Researcher: The target is a bacterial RNA-binding S4 domain-containing protein: MDLFLKLSRIIKRRTLAKKLCEEGRIKVNNIVARASKNIIPGDIITIEQKNRIRTYCVISIPQKSTKITKNEIAKLLSEEDR

The starting binder is an antibody Fv: VH: QVQLVQSGAEVKKPGSSVKVSCKASGGNKNFNILSWVRQAPGQGLEWMGWIFLDANVKNYAQKFQGRVIITADESSNTAYMELNSLKSEDTAVYYCAKIGYELDKKVGSQIVFYLDIWGQGTMVTVSS VL: DIVLTQTPLSLPVSLGDQASISCRSSQSSSDDDYYDGIHWYLQKPGQSPKLLIYKGDSRSSGVPDRFSGSGSGTDFTLKISRVEAEDLGVYFCSQRNYDQRYTFGAGTKLELK

Structure prediction before any mutation:
Amino acid sequence: MDLFLKLSRIIKRRTLAKKLCEEGRIKVNNIVARASKNIIPGDIITIEQKNRIRTYCVISIPQKSTKITKNEIAKLLSEEDR
Amino acid sequence: QVQLVQSGAEVKKPGSSVKVSCKASGGNKNFNILSWVRQAPGQGLEWMGWIFLDANVKNYAQKFQGRVIITADESSNTAYMELNSLKSEDTAVYYCAKIGYELDKKVGSQIVFYLDIWGQGTMVTVSS
Amino acid sequence: DIVLTQTPLSLPVSLGDQASISCRSSQSSSDDDYYDGIHWYLQKPGQSPKLLIYKGDSRSSGVPDRFSGSGSGTDFTLKISRVEAEDLGVYFCSQRNYDQRYTFGAGTKLELK
Repeated sequence: MDLFLKLSRIIKRRTLAKKLCEEGRIKVNNIVARASKNIIPGDIITIEQKNRIRTYCVISIPQKSTKITKNEIAKLLSEEDR
Repeated sequence: QVQLVQSGAEVKKPGSSVKVSCKASGGNKNFNILSWVRQAPGQGLEWMGWIFLDANVKNYAQKFQGRVIITADESSNTAYMELNSLKSEDTAVYYCAKIGYELDKKVGSQIVFYLDIWGQGTMVTVSS
Repeated sequence: DIVLTQTPLSLPVSLGDQASISCRSSQSSSDDDYYDGIHWYLQKPGQSPKLLIYKGDSRSSGVPDRFSGSGSGTDFTLKISRVEAEDLGVYFCSQRNYDQRYTFGAGTKLELK
């Protein structure tokens, strides 16, 4: 999951994505998820940050060697103030 | 206001296939998720699967895995449900419904999904 | 998969009665699992289902305030404070499980005595 969040540009750094997971701030399908969680298309990711909560639907899983656009990786469903 | 209009009633023979359409209209170009639900005569509701209209992302109920194919045509805002290898037990009204979603902050920032707007239903009769 | 058990399956009433419908989820109450809220639908005779209550207690647009939802954990209740003729039909609860699949209860038929 942490690599997915980086490659999708939802979270800029993999280390930050891992830290948010450890703090219980990231849920997959409404369940708190570890940084190692395997992500599949159709998964719903909720990210709770200091000032806002964002929810995404996973569209595709990027491969390290493949160049893809951010809009083809995840769709923003909701963004609300905390 | 979103409206869902389904294709007309169909009569099919056992072993054949049916493809029901569901056209969404009246909404804006927001992210749309459509679900398929069926109801056999005198019985309850059975969820079949959902699809994102503007992405190739879908999920099927385990009961229908391998028999149902849910597709979408984004340009026409239309979803399709195809059920193969029909049996008499597949006689039912088939509904499409738009999935609504909302963040529930009451319980630690949970996203909830519900069947907001329903189509009129399509009767499919499977008989010899 | 989740099983939703509705009770009663048939609820005979007189107009003006209070009605109460129960929905129990088989989803584990283990502390780390969270359930989506229960959603309630009414299907009037010859019609498609219509959303009444979502997230356990939120009324859908246009739903009168005589409808209320409550409950937590695995036990949820729909109440109608004063039944009107337009409330007759079959009530379904639903829940989405953690693998993104939906389940419906078997339904409760609200009908005149």

How does it sit?

Modeller: Every structure and outcome here is computed, and none is measured. Numbering runs sequentially along the binder's heavy chain (HC) and light chain (LC); residues with neither label are the target's.

The binder covers a surface made largely of strands. In CDR-H3, HC Tyr101 and HC Phe113 lie against Leu77, HC Ile111 rests on Thr55, and HC Lys105 pairs with Glu80. CDR-H2 meets Cys57, Ile59 and Lys75, while CDR-L3 reaches Asn29, Ile31 and Gly42.

Researcher: Is this binder improved by tryptophan in place of HC Phe31 and proline in place of HC Leu103?

Modeller: It appears not; predicted binding worsens. The phenylalanine lies against Lys75 and Leu77, but the bulkier tryptophan finds no lasting contact. Proline trades Ile53 for Ser78, and HC Lys105 loses its hydrogen bond to the Asp81 backbone. Either edit could be responsible.

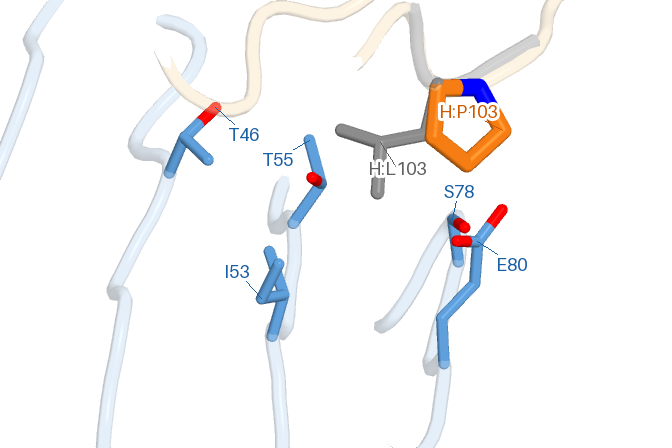
Proline in place of HC Leu103 near target Ile53, Ser78 and Glu80, with the old side chain gray, the new orange and the target blue. Throughout, dashed lines are the polar contacts of just the one model drawn; the text goes by what most predictions agree on, which may be fewer bonds.

Researcher: Say we put histidine in place of HC Tyr101 and phenylalanine in place of LC Asp36. Gain, loss, or no real change?

Modeller: No real change is predicted. Histidine keeps a ring against Leu77 but drops the hydrogen bond to its backbone, and the bond from HC Ser109 to Glu48 also goes. Neither bond seems essential. LC position 36 has no stable contact either way.

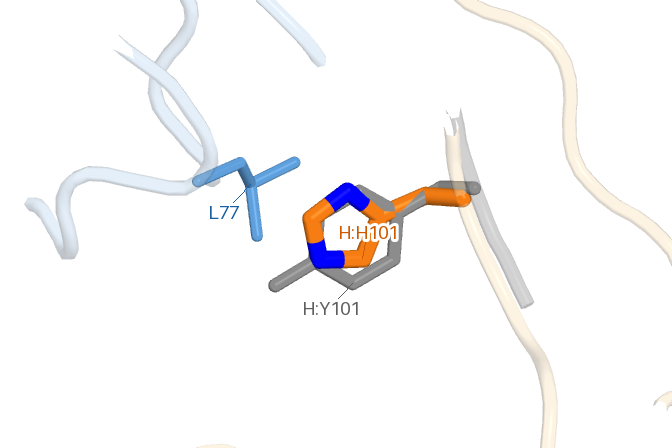
Histidine in place of HC Tyr101, with target Leu77.

Researcher: Which direction does binding move with methionine in place of HC Leu115 and glutamate in place of LC Tyr98?

Modeller: Nowhere; the prediction stays flat. Glutamate still leans on Ile31, now joined by LC Tyr34, and neither residue at HC position 115 engages the target.

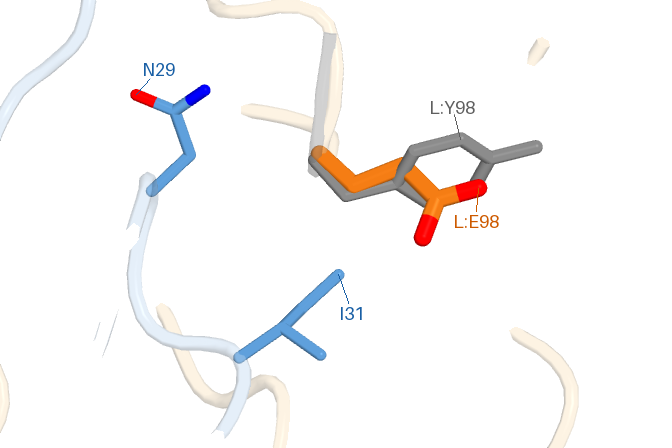
Glutamate in place of LC Tyr98, with target Asn29 and Ile31.

Researcher: Might a mutant with asparagine in place of HC Trp50 and tyrosine in place of LC Gln100 bind more poorly?

Modeller: Yes, far poorer binding is expected. In the parent sequence, the glutamine touches Asn29 and hydrogen-bonds to the backbone of Gly42, which the tryptophan only grazes. The mutant cannot be placed reliably, so crowding by tyrosine or lost loop support from tryptophan are only guesses.

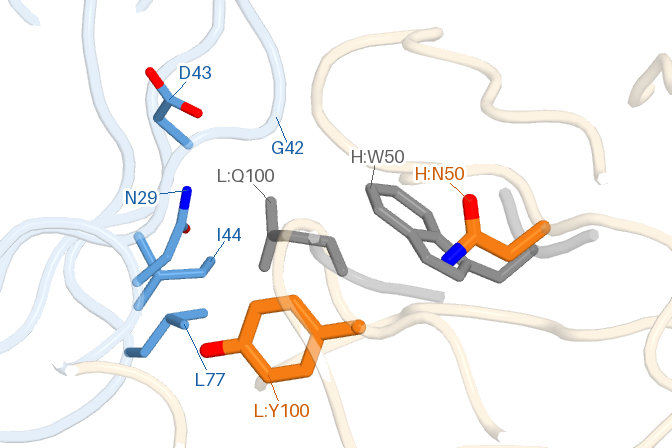
Tyrosine in place of LC Gln100 and asparagine in place of HC Trp50, overlaid on the parent's pose near target Asn29 and Gly42.

Researcher: Is the binder improved by tryptophan in place of HC Asp54 and asparagine in place of HC Lys105?

Modeller: It appears not; computed binding falls sharply. The edits remove the charges that pair with Lys75 and Glu80. Losing both salt bridges while adding bulk may be too much, but there is no trustworthy pose to check.

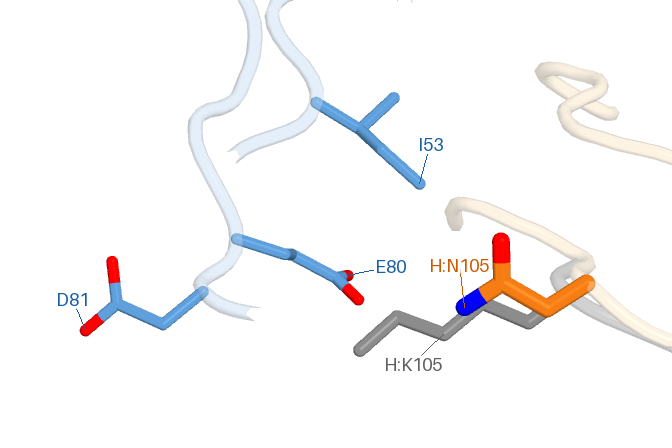
Asparagine in place of HC Lys105, with target Ile53, Glu80 and Asp81.

Researcher: Suppose we put phenylalanine in place of HC Leu103 and lysine in place of LC Arg96. Gain, loss, or neither?

Modeller: A predicted loss. The ring adds Thr46 to leucine's contacts with Ile53 and Glu80, while lysine gives up arginine's faint touch on Ile44. Despite new contacts elsewhere, HC Lys105 loses its salt bridge and HC Ser109 its bond to Glu48, suggesting that the ring shifts the loop.

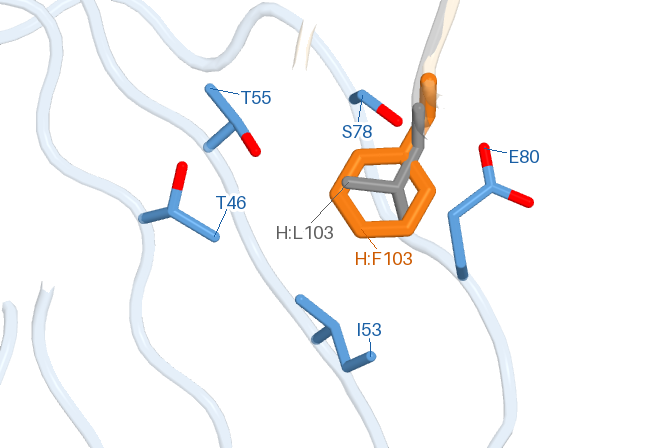
Phenylalanine in place of HC Leu103, with target Thr46, Ile53 and Glu80.

Researcher: Which way does binding move with asparagine in place of HC Phe31 and phenylalanine in place of HC Gln110?

Modeller: Upward, by prediction, and this mutant becomes the parent sequence. Asparagine stays against Leu77 and hydrogen-bonds to the Leu76 backbone, which a phenyl ring cannot do. The new phenylalanine keeps glutamine's contact with Asn30 and adds Lys27. LC Tyr34 and LC Tyr35 gain contacts with Ile31 and Asn30 respectively, though HC Phe113 leaves Leu77. Neither edit can be credited alone.

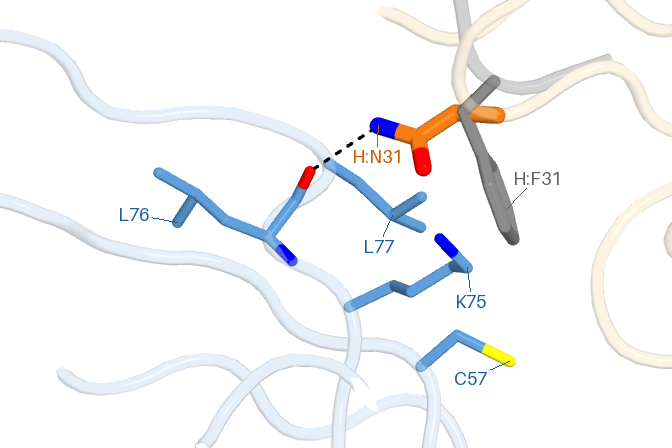
Asparagine in place of HC Phe31, with target Lys75, Leu76 and Leu77.

Researcher: Might asparagine in place of HC Phe110 and aspartate in place of HC Ile111 weaken binding?

Modeller: Yes, much weaker binding is expected, and no dependable pose emerges. The ring covers Lys27 and Asn30, while the isoleucine rests on Thr55 and bonds to Asn30 through its backbone. Small polar replacements probably sacrifice that packing, and burying a charge is costly.

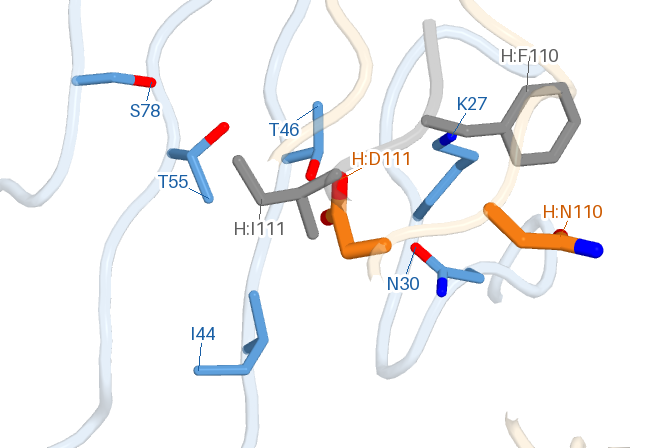
Asparagine in place of HC Phe110 and aspartate in place of HC Ile111, with target Lys27, Asn30 and Thr55.

Researcher: Is the binder improved by phenylalanine in place of HC Ile33 and proline in place of LC Gly37?

Modeller: It appears so in the prediction, and both edits carry forward. Isoleucine makes no lasting contact, whereas the longer phenylalanine reaches hydrophobic Cys57 and Leu77. HC Tyr101 also regains its bond to the Leu77 backbone. Proline, like the glycine, stays off the target, though it might stiffen CDR-L1.

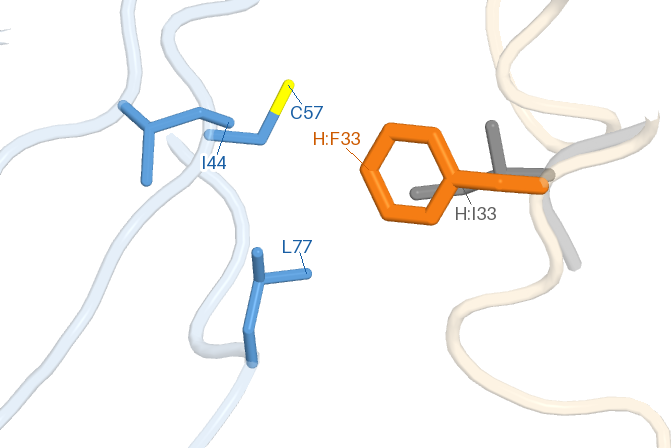
Phenylalanine in place of HC Ile33, with target Ile44, Cys57 and Leu77.

Researcher: Say we put glutamate in place of HC Phe33 and phenylalanine in place of LC Tyr98. Gain, loss, or no real change?

Modeller: A loss, as modelled. Glutamate lets go of Cys57 and Leu77, plausibly because a carboxylate suits that nonpolar patch poorly, and HC Asn31 loses Leu76 and Leu77. LC Phe98 only brushes Ile31, which may contribute too.

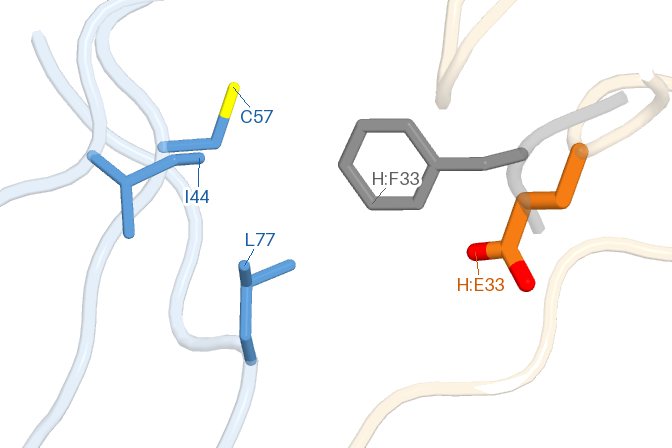
Glutamate in place of HC Phe33, with target Ile44, Cys57 and Leu77.

Researcher: Where does binding go with aspartate in place of HC Asn30 and histidine in place of HC Tyr101?

Modeller: It is predicted to stay level. HC position 30 has no firm contact before or after. Histidine again loses the backbone bond and now only skims Leu77, so the tyrosine's contacts seem dispensable.

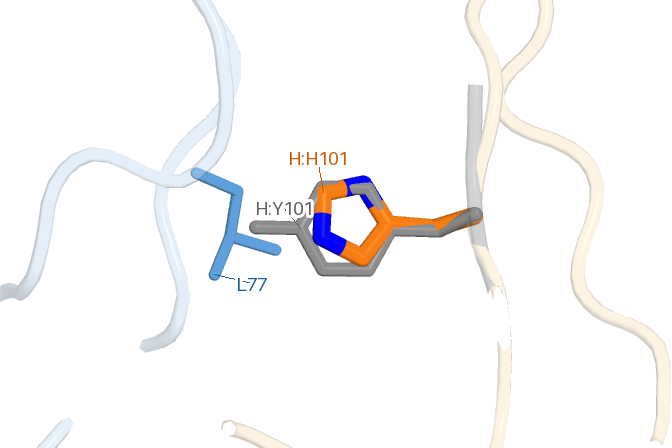
Histidine in place of HC Tyr101, beside target Leu77.

Researcher: Might the mutant with proline in place of HC Ser109 and asparagine in place of LC Asp36 bind more poorly?

Modeller: No; it is expected to bind better, and becomes the parent sequence. Serine touches only Ile53 here. Proline's ring adds Thr46 and Glu48, its backbone hydrogen-bonds to Lys27, and its rigidity may help shape the loop. The LC loses contacts with target Asn30, so proline is the likelier contributor, though the edits come together.

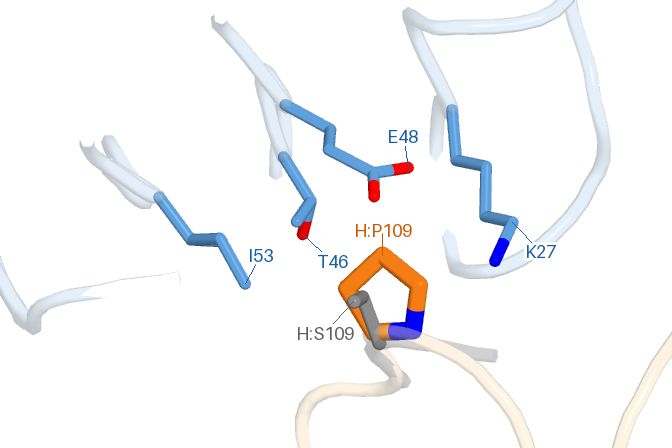
Proline in place of HC Ser109, with target Lys27, Thr46, Glu48 and Ile53.

Researcher: Is the binder improved by tyrosine in place of HC Asn30 and asparagine in place of HC Asp54?

Modeller: It appears not; predicted binding hardly changes. Neutral asparagine loses the salt bridge to Lys75, which the new tyrosine just grazes. That bridge alone therefore seems unlikely to explain the earlier steep fall involving HC Asp54.

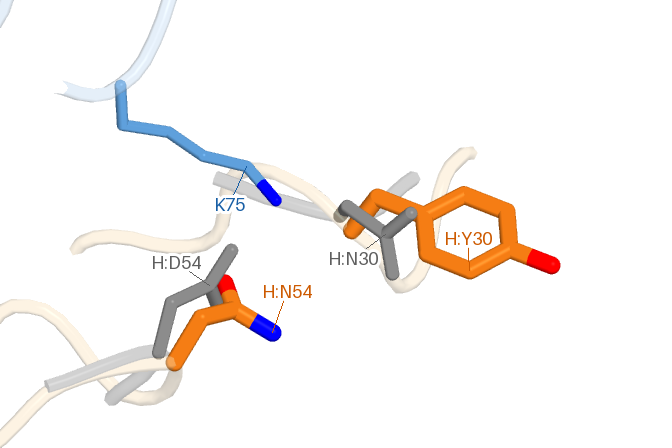
Asparagine in place of HC Asp54 and tyrosine in place of HC Asn30, with target Lys75.

Researcher: Suppose we put serine in place of HC Ile111 and leucine in place of HC Phe113. Gain, loss, or neither?

Modeller: A large predicted loss. The original side chains cover Thr55 and Ile44, and shrinking both probably strips away central packing. The mutant's pose is too uncertain to confirm that.

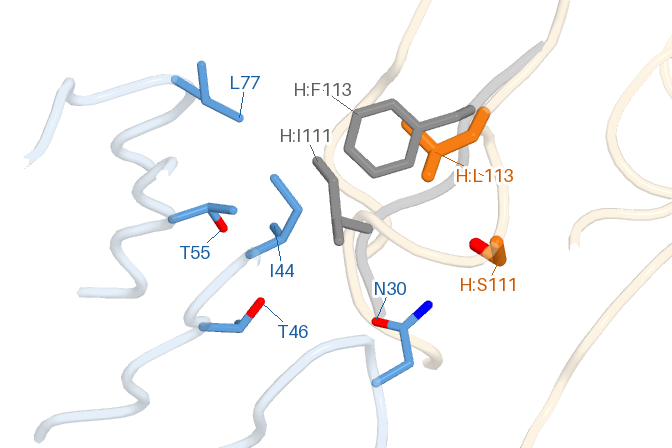
Serine in place of HC Ile111 and leucine in place of HC Phe113, overlaid on the parent's pose near target Asn30, Ile44 and Thr55.

Researcher: Which direction does binding move with threonine in place of both HC Pro109 and HC Phe113?

Modeller: Downward, as computed. HC Thr109 keeps Lys27 and Ile53 and hydrogen-bonds to Glu48, but loses Thr46. HC Thr113 no longer reaches Ile44. HC Trp50 settles against Gly42, apparently without making up for the lost packing.

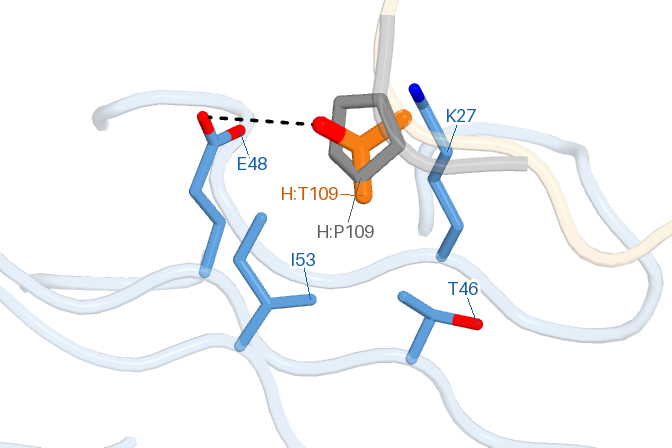
Threonine in place of HC Pro109, with target Lys27, Thr46, Glu48 and Ile53.

Researcher: Which design comes out best overall?

Modeller: The one carrying HC Asn31, HC Phe33, HC Pro109, HC Phe110, LC Asn36 and LC Pro37. It is predicted to bind far better than the start, with a confidently modelled interface: VH: QVQLVQSGAEVKKPGSSVKVSCKASGGNKNNNFLSWVRQAPGQGLEWMGWIFLDANVKNYAQKFQGRVIITADESSNTAYMELNSLKSEDTAVYYCAKIGYELDKKVGPFIVFYLDIWGQGTMVTVSS VL: DIVLTQTPLSLPVSLGDQASISCRSSQSSSDDDYYNPIHWYLQKPGQSPKLLIYKGDSRSSGVPDRFSGSGSGTDFTLKISRVEAEDLGVYFCSQRNYDQRYTFGAGTKLELK

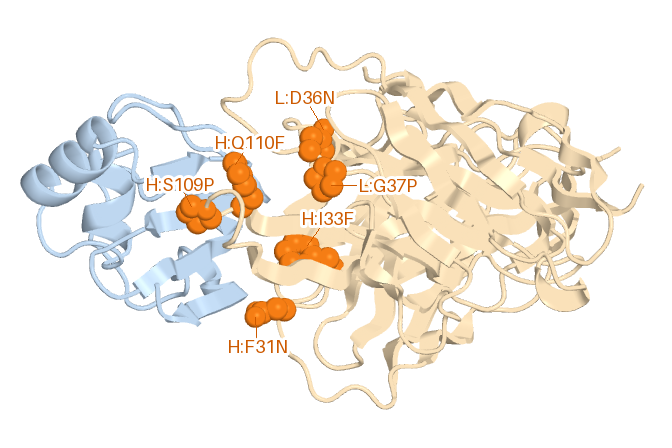
The whole final complex, with the target pale blue, the binder pale orange and side chains that differ from the start as orange spheres.

Researcher: What does this target want from a binder?

Modeller: The predictions favor nonpolar packing across its strands, though paired edits leave individual contributions uncertain. That means isoleucine at HC 111 against Thr55, proline at HC 109 against Thr46 and Ile53, and phenylalanines at HC 113 on Ile44, HC 33 on Cys57 and Leu77, and HC 110 on Lys27. They also favor a small hydrogen-bonding side chain at HC 31 for the Leu76 backbone, and keeping HC Leu103 and HC Lys105 by Glu80. The hydrogen bond from HC Tyr101 and the salt bridge from HC Asp54 look optional.

They argue against small polar or acidic residues at those packing positions, against proline or an aromatic ring at HC 103, and against replacing HC Trp50 and LC Gln100 together.